The target was a YbjN domain-containing protein from Actinomycetes, possibly a single domain of it.

Target sequence: MTEPLCATLIERYLCTRGRRYFRGQHDGEFFFVTDAHPQRLHVHLEISPAHPEVFAIRVAPACFFPAGDRALLARFADRWNTQRRGVTAIVHNSSDPQRIGVTAYKSQWIAGPVDFSEFAVFVDRAIGASIELFGELNRVAELPQTPPLMRDAG

Starting antibody Fv, numbered sequentially along its heavy (H:) and light (L:) chains: VH: QVQLVQSGAEVKKPGSSVKVSCKASGGTLRNSVVSWVRQAPGQGLEWMGRIVFISGTTNYAQKFQGRVTITADKSTSTAYMELSSLRSEDTAVYYCARIPMIGDPPFPPFGFDVWGQGTAVTVSS VL: DIQMTQSPSSLSASVGDRVTITCRASQSININLSWYQQKPGKAPKLLIYAAEYLESGVPSRFSGSGSGTDFTLTITSLQPEDFATYYCQQDYYLPLTFGQGTKVEIK

This is the structural model for those sequences.
Amino acid sequence: MTEPLCATLIERYLCTRGRRYFRGQHDGEFFFVTDAHPQRLHVHLEISPAHPEVFAIRVAPACFFPAGDRALLARFADRWNTQRRGVTAIVHNSSDPQRIGVTAYKSQWIAGPVDFSEFAVFVDRAIGASIELFGELNRVAELPQTPPLMRDAG
Amino acid sequence: QVQLVQSGAEVKKPGSSVKVSCKASGGTLRNSVVSWVRQAPGQGLEWMGRIVFISGTTNYAQKFQGRVTITADKSTSTAYMELSSLRSEDTAVYYCARIPMIGDPPFPPFGFDVWGQGTAVTVSS
Amino acid sequence: DIQMTQSPSSLSASVGDRVTITCRASQSININLSWYQQKPGKAPKLLIYAAEYLESGVPSRFSGSGSGTDFTLTITSLQPEDFATYYCQQDYYLPLTFGQGTKVEIK
């Protein structure tokens, strides 16, 4: 059984997984936090508002890394991405030039109706791969020694 | 590489319609989102609307809603933009531009990587 | 609609100069910002996408930065072929919107 890609589809997924979630800046985005080991990860599910045929999943830890770690993080991301393990590791700037982030990214072109079970598997697999990514990152890069800044809730 | 080739310049009277074509050369538009962007003489760029080529889904800027129709012909890899009820302020160069949908959607987000050469449309009485 | 405001509207510079152009969005567009170069009588050419990523074939003297609402295009050593009009463009919300342009002229 198929249905259109829409905010209701994402909410149904979140409800069937028992996720406590919140909405973002626009109708097509949702955030929740995993209690994944070894660390909590923030998950962003988004139907792109300018490109509604695009569904994207972004997973990141709550903290940023010192900009001095860029070379280490870039080498990790390159190694991970070469293995093609279901999500792409992205090293990116933050609003603070002293800090950089790492995001696990997965997206899908969705040009027509989707099967809910296939959609749910797609999201579950991306989250699972992201947990592996950050588990491996944590083993090769130590967490920042200073307390991380908390991201504003909104 | 893929090039977008647009139809030639047109001179139109107020109240008439114009239909501009945008054809892929050296590739296909099948896996693309095509936008139409116009530029009045001495002015900046104005987005008019877009079409997802494979599904035919369109979105239009509200300013043009009801006057613009964007269509796609998959068999010829050609996009069309038709603007009706022309006025003198519609005098502009009309561009098509595309975003490729090959593979997974990219991160980081998109830019228009290929543009047509532009089609000058002059509306005068 | 998201308004994109560029500064300056025009500037004069010499070959070898460092040029900085800013672009401000009326609300957050995350990193969904592109920069284009346009020469008279030509179609725009993509320089930068997603705020900071250089399009293939674009010289490394071009760079972009920013996120949220404030974005910058920098040319570190202006060349004769860089005299043109530059546009920012957001692609986070429909309708897609462009800044008004910055004309870079020879001094």

Every structure and outcome here came from computer prediction, with nothing measured in a laboratory.

The first design made the replacements L:D91G and L:Y93T in CDR-L3. Their predicted affinity trailed far behind that of the running best, the starting antibody. L:D91 had grazed the target's A50 and H51, and L:Y93 had packed against P49 in the same loop. The variant could not be placed reliably on the target. Both side chains shrank, which may have left that loop poorly supported.

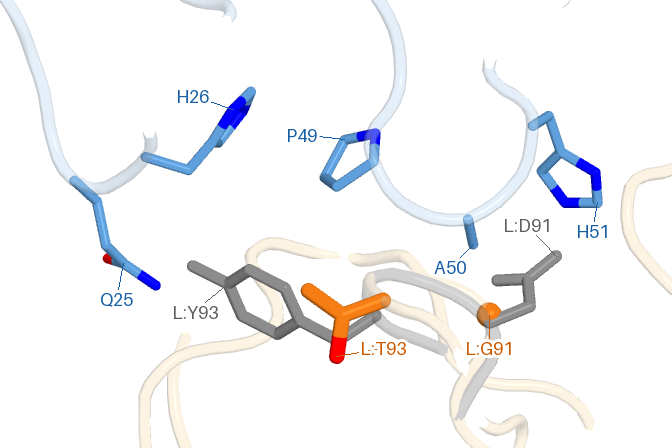
L:Y93T and L:D91G are overlaid on the earlier pose near P49, A50 and H51, with old side chains gray, new ones orange and target residues blue. Here and below, any dashes link polar atoms that lie close in one sampled model; the text counts only contacts that most of the models share.

In the L:Y53L and L:L94Y variant, the modelled bond with the target was much weaker than in the running best. L:Y53, in CDR-L2, had brushed the target's strand residues I90 and V91, while L:L94, in CDR-L3, had rested on A50. No dependable pose emerged to show whether removing one phenol ring or adding the other mattered more.

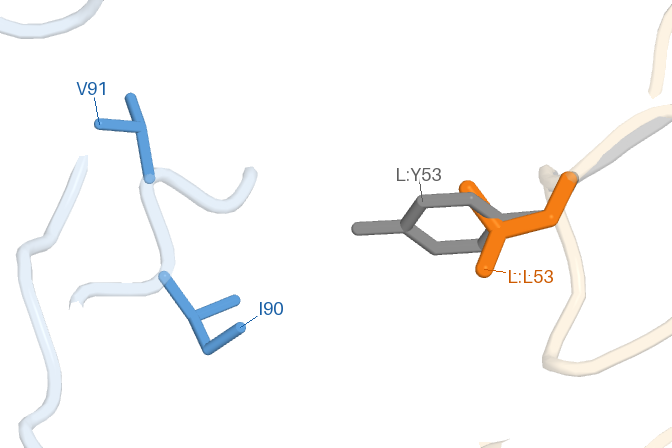
L:Y53L is overlaid on the earlier pose beside the target's I90 and V91.

Next, H:P106Q in CDR-H3 and L:Y93G lowered predicted binding. The glutamine, like the proline, only skimmed the target's Y105, and it also brushed T88. Glycine gave up the tyrosine's packing on the target's P49, keeping faint contact there and at A50, and neighbouring L:Y92 lost its hydrogen bond to the target's E46. Losing a proline and gaining a glycine may have loosened both binder loops.

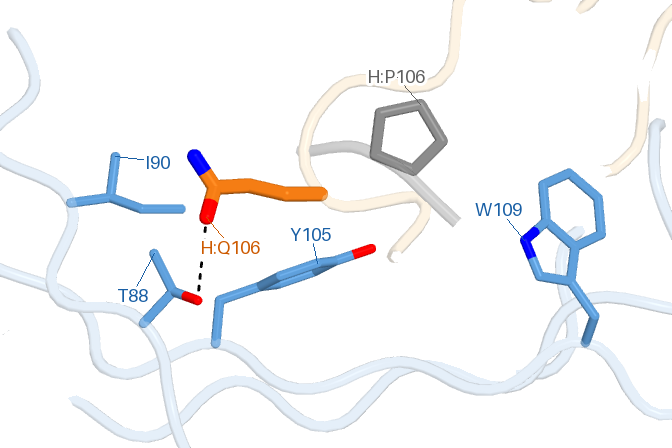
H:P106Q is shown with the target's T88, I90, Y105 and W109.

The affinity computed for L:Q27H with L:D91Y fell far below that of the running best. L:Q27, in CDR-L1, had made no lasting contact, whereas L:D91 lay close to the target's A50 and H51. With no trustworthy pose, the cause stayed uncertain, though tyrosine may have been a poor substitute for a small acid there.

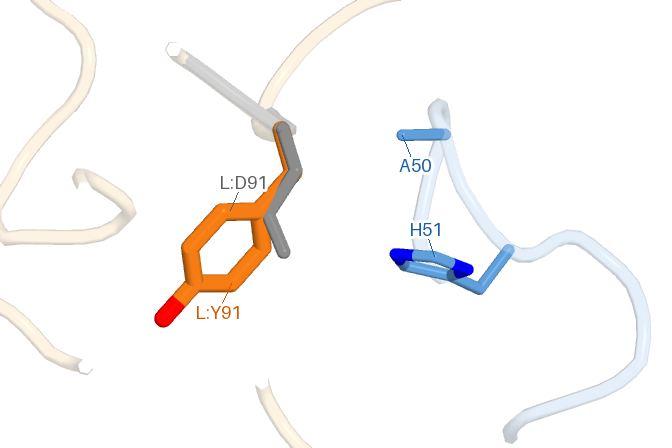
L:D91Y is overlaid on the earlier pose beside the target's A50 and H51.

With H:R50Y in CDR-H2 and H:I102M in CDR-H3, the predicted bond was far weaker than in the running best. H:R50 had formed a salt bridge with the target's loop residue E53, and H:I102 had just reached W109. The model found no convincing arrangement. Tyrosine lacks arginine's positive charge, making the forfeited salt bridge a plausible cause.

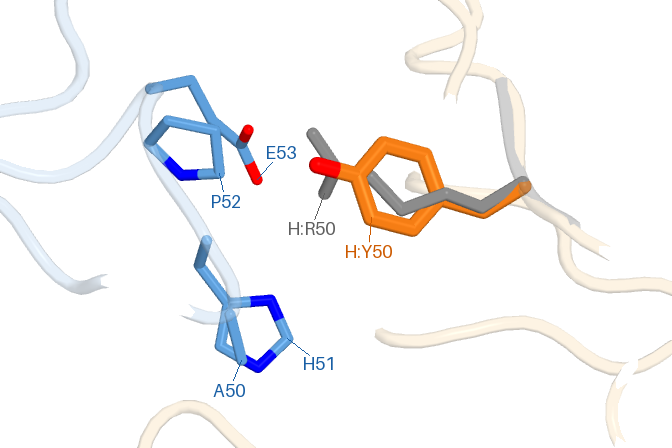
H:R50Y is overlaid on the earlier pose near the target's A50 to E53.

Together, H:P106A, H:F107M and L:Y92F reduced modelled binding. In CDR-H3, the alanine made only glancing contacts, and methionine traded phenylalanine's packing on the target's I90 and Y105 for a light touch on Y105. L:F92 kept the backbone hydrogen bond with the target's A50 but lost the packing on H26 and P49 and, lacking a hydroxyl, the hydrogen bond to E46. The salt bridge from H:D104 to the target's K106 also disappeared. Any of these losses could have contributed.

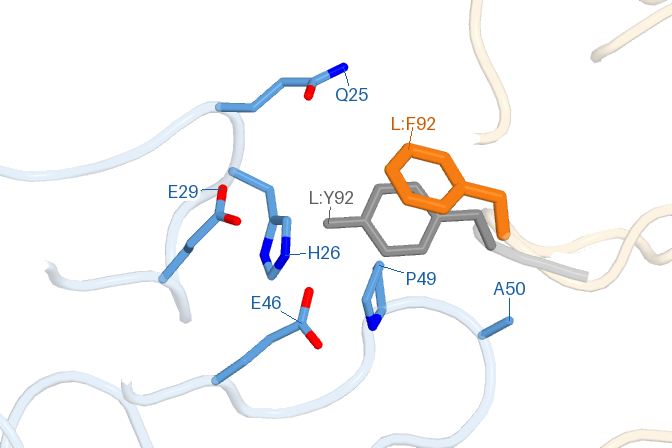
L:Y92F is shown with target residues including H26, E46, P49 and A50.

The predicted affinity conferred by H:P105R and H:F107L lagged far behind that of the running best. H:P105 had nestled against the target's V54, S107, Q108 and W109, with a backbone hydrogen bond to S107, and H:F107 had covered I90 and Y105. The new complex was too uncertain to interpret. A long, charged arginine probably suited the compact proline's site poorly.

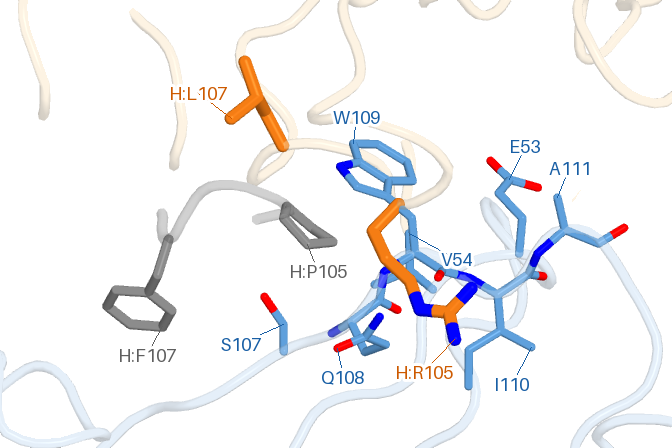
H:P105R and H:F107L are overlaid on the earlier pose near the target's V54 and S107 to A111.

In the design carrying H:R50N and H:S55V, both in CDR-H2, the computed bond was much weaker than in the running best. H:S55 had merely grazed the target's A111, and no reliable pose remained. Short, neutral asparagine could not reproduce the salt bridge to the target's E53, again suggesting that the charge mattered.

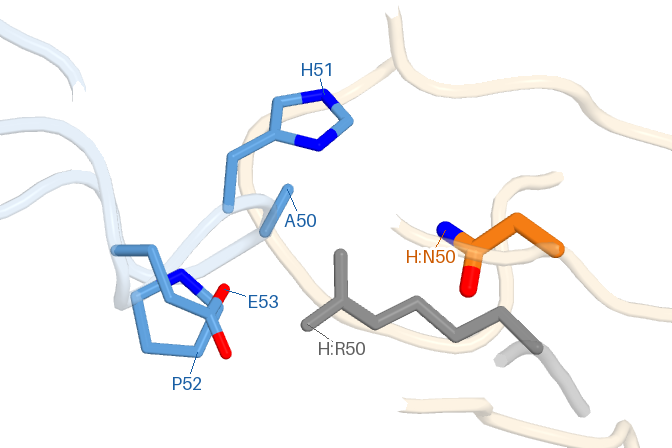
H:R50N is shown near the target's A50 to E53.

The pair L:D91M and L:Y93W sharply lowered predicted binding. The original residues had met the target's P49 to H51 stretch, but their larger successors could not be positioned with confidence. Small, aromatic and aliphatic substitutes for L:D91 had now all accompanied large losses, hinting at a need for its polar side chain, although none was tried alone.

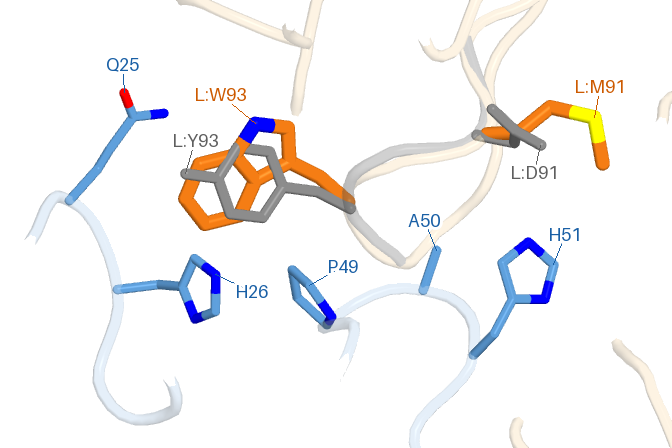
L:Y93W and L:D91M are overlaid on the earlier pose near the target's P49, A50 and H51.

The modelled affinity with L:E52M and L:L96Y was far short of that of the running best. L:E52, in CDR-L2, had hydrogen-bonded to the target's strand residue N93, and L:L96, in CDR-L3, had lightly touched A50. No credible pose resulted. Methionine is a poor hydrogen-bond acceptor, and tyrosine may have crowded the target's loop.

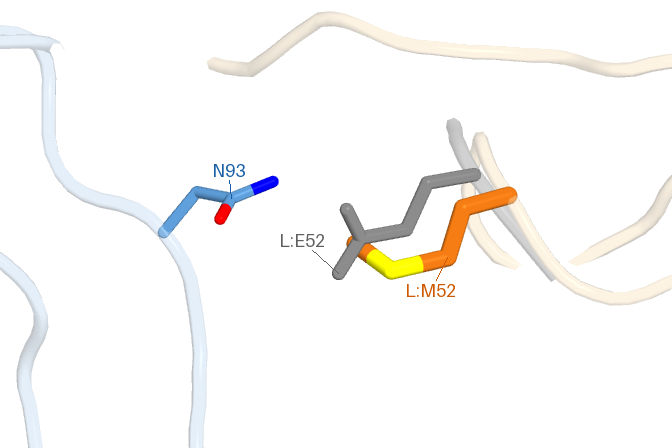
L:E52M is shown with the target's N93.

In the H:S55W, H:P105Y and L:E52H variant, the expected bond was far weaker than in the running best. The old residues had lain by the target's A111, W109 and N93, respectively. Three bulky rings could have caused clashes, but without a settled pose no single one could be blamed.

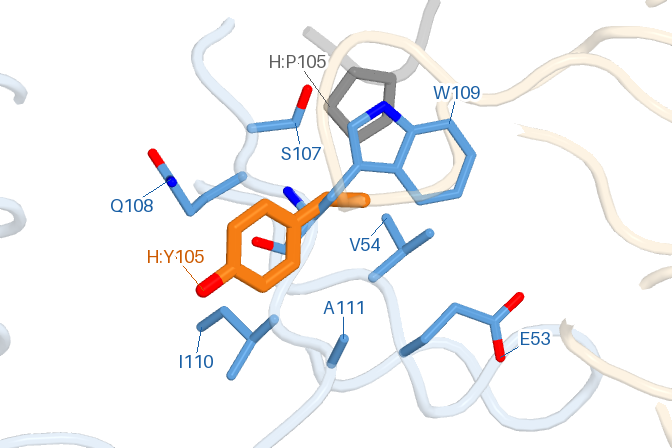
H:P105Y is overlaid on the earlier pose near the target's V54 and S107 to A111.

Here H:R50T and L:Y53P greatly lowered computed binding, and the docking was again uncertain. Threonine removed the charge facing the target's E53, while proline removed the ring near I90 and V91 and may have distorted CDR-L2. None of the designs so far was carried forward.

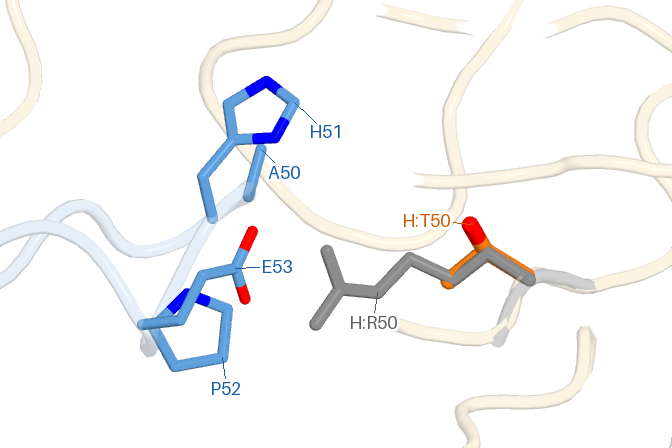
H:R50T is overlaid on the earlier pose near the target's A50 to E53.

The predicted affinity conferred by H:T57K, H:F110Y and L:L94F exceeded that of the running best, and all three were kept. Position H:57, in CDR-H2, made no steady contact before or after. H:Y110, in CDR-H3, actually lost the phenylalanine's packing on the target's H51 and V54. L:F94 retained the contact with the target's A50 and added P52. Aromatic rings pack well against proline, which may explain the gain, though the earlier design with tyrosine here and L:Y53L had fared badly.

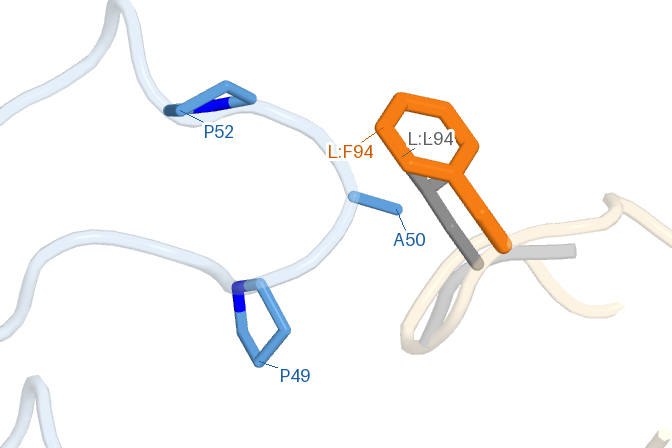
L:L94F is shown with the target's P49, A50 and P52.

With H:I54L and H:F107I, the modelled bond was stronger than in the running best, so both were carried forward. H:L54, in CDR-H2, brushed the target's W109 as well as A111. H:I107 still packed against the target's I90 but no longer against Y105. These modest shifts did not explain the improvement, especially as designs with methionine or leucine at H:107 had lost ground.

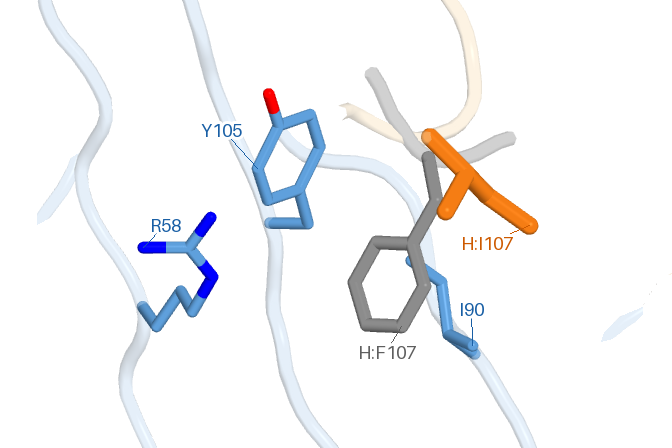
H:F107I is shown with the target's R58, I90 and Y105.

Adding H:I102P and L:Y53F raised predicted binding, and this design became the running best. H:I102 had lacked a steady contact, whereas proline packed against the target's V54, S107 and W109, perhaps also stiffening CDR-H3. L:Y53 had skimmed the target's I90 to H92, while the less polar phenylalanine settled on hydrophobic I90. Either change could have outweighed the accompanying loss of the salt bridge between H:D104 and the target's K106.

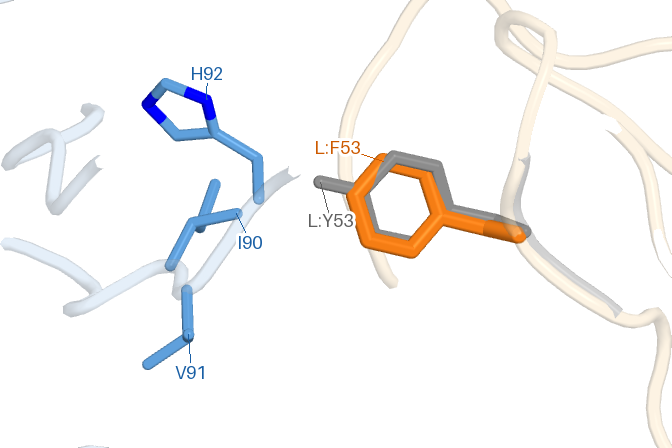
L:Y53F is shown with the target's I90, V91 and H92.

That design was the best overall, with a confidently modelled interface and predicted binding far above the start. It carried H:I54L, H:T57K, H:I102P, H:F107I, H:F110Y, L:Y53F and L:L94F.

Final sequence: VH: QVQLVQSGAEVKKPGSSVKVSCKASGGTLRNSVVSWVRQAPGQGLEWMGRIVFLSGKTNYAQKFQGRVTITADKSTSTAYMELSSLRSEDTAVYYCARIPMPGDPPIPPYGFDVWGQGTAVTVSS VL: DIQMTQSPSSLSASVGDRVTITCRASQSININLSWYQQKPGKAPKLLIYAAEFLESGVPSRFSGSGSGTDFTLTITSLQPEDFATYYCQQDYYFPLTFGQGTKVEIK

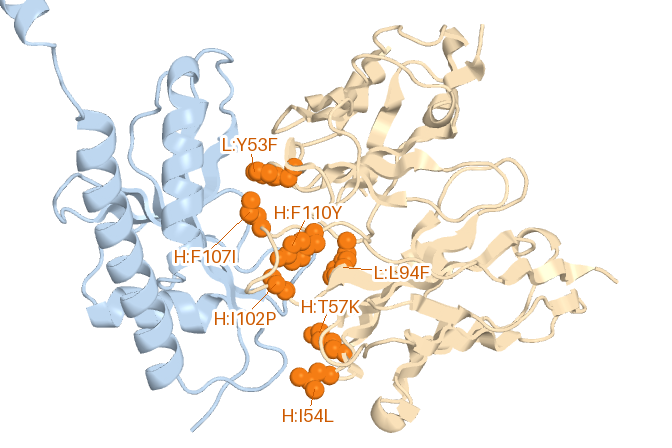
The whole final complex shows the target in pale blue, the binder in pale orange and the changed side chains as orange spheres.

Since replacements always came in groups, the lessons for single positions remained inferences. On the target's strands, the predictions favored nonpolar packing: H:V33, H:V52, H:M101 and H:P102 around W109, and a plain aromatic ring, L:F53, on I90. Nearby, they favored leucine at H:54 against the target's A111 and a hydrogen-bond acceptor, L:E52, facing the backbone of N93.

Along the target's P49 to E53 loop, they favored a positive H:R50 opposite E53, a small polar L:D91 hydrogen-bonded to H51, and phenylalanine at L:94 over A50 and P52. Tyrosines at L:92 and L:93 suited P49 while supplying hydrogen bonds to the target's Q25, H26 and E46. The predictions argued against neutralizing H:R50, replacing L:D91, L:E52 or those two tyrosines, removing the ring at L:53, or putting a bulky residue at H:105.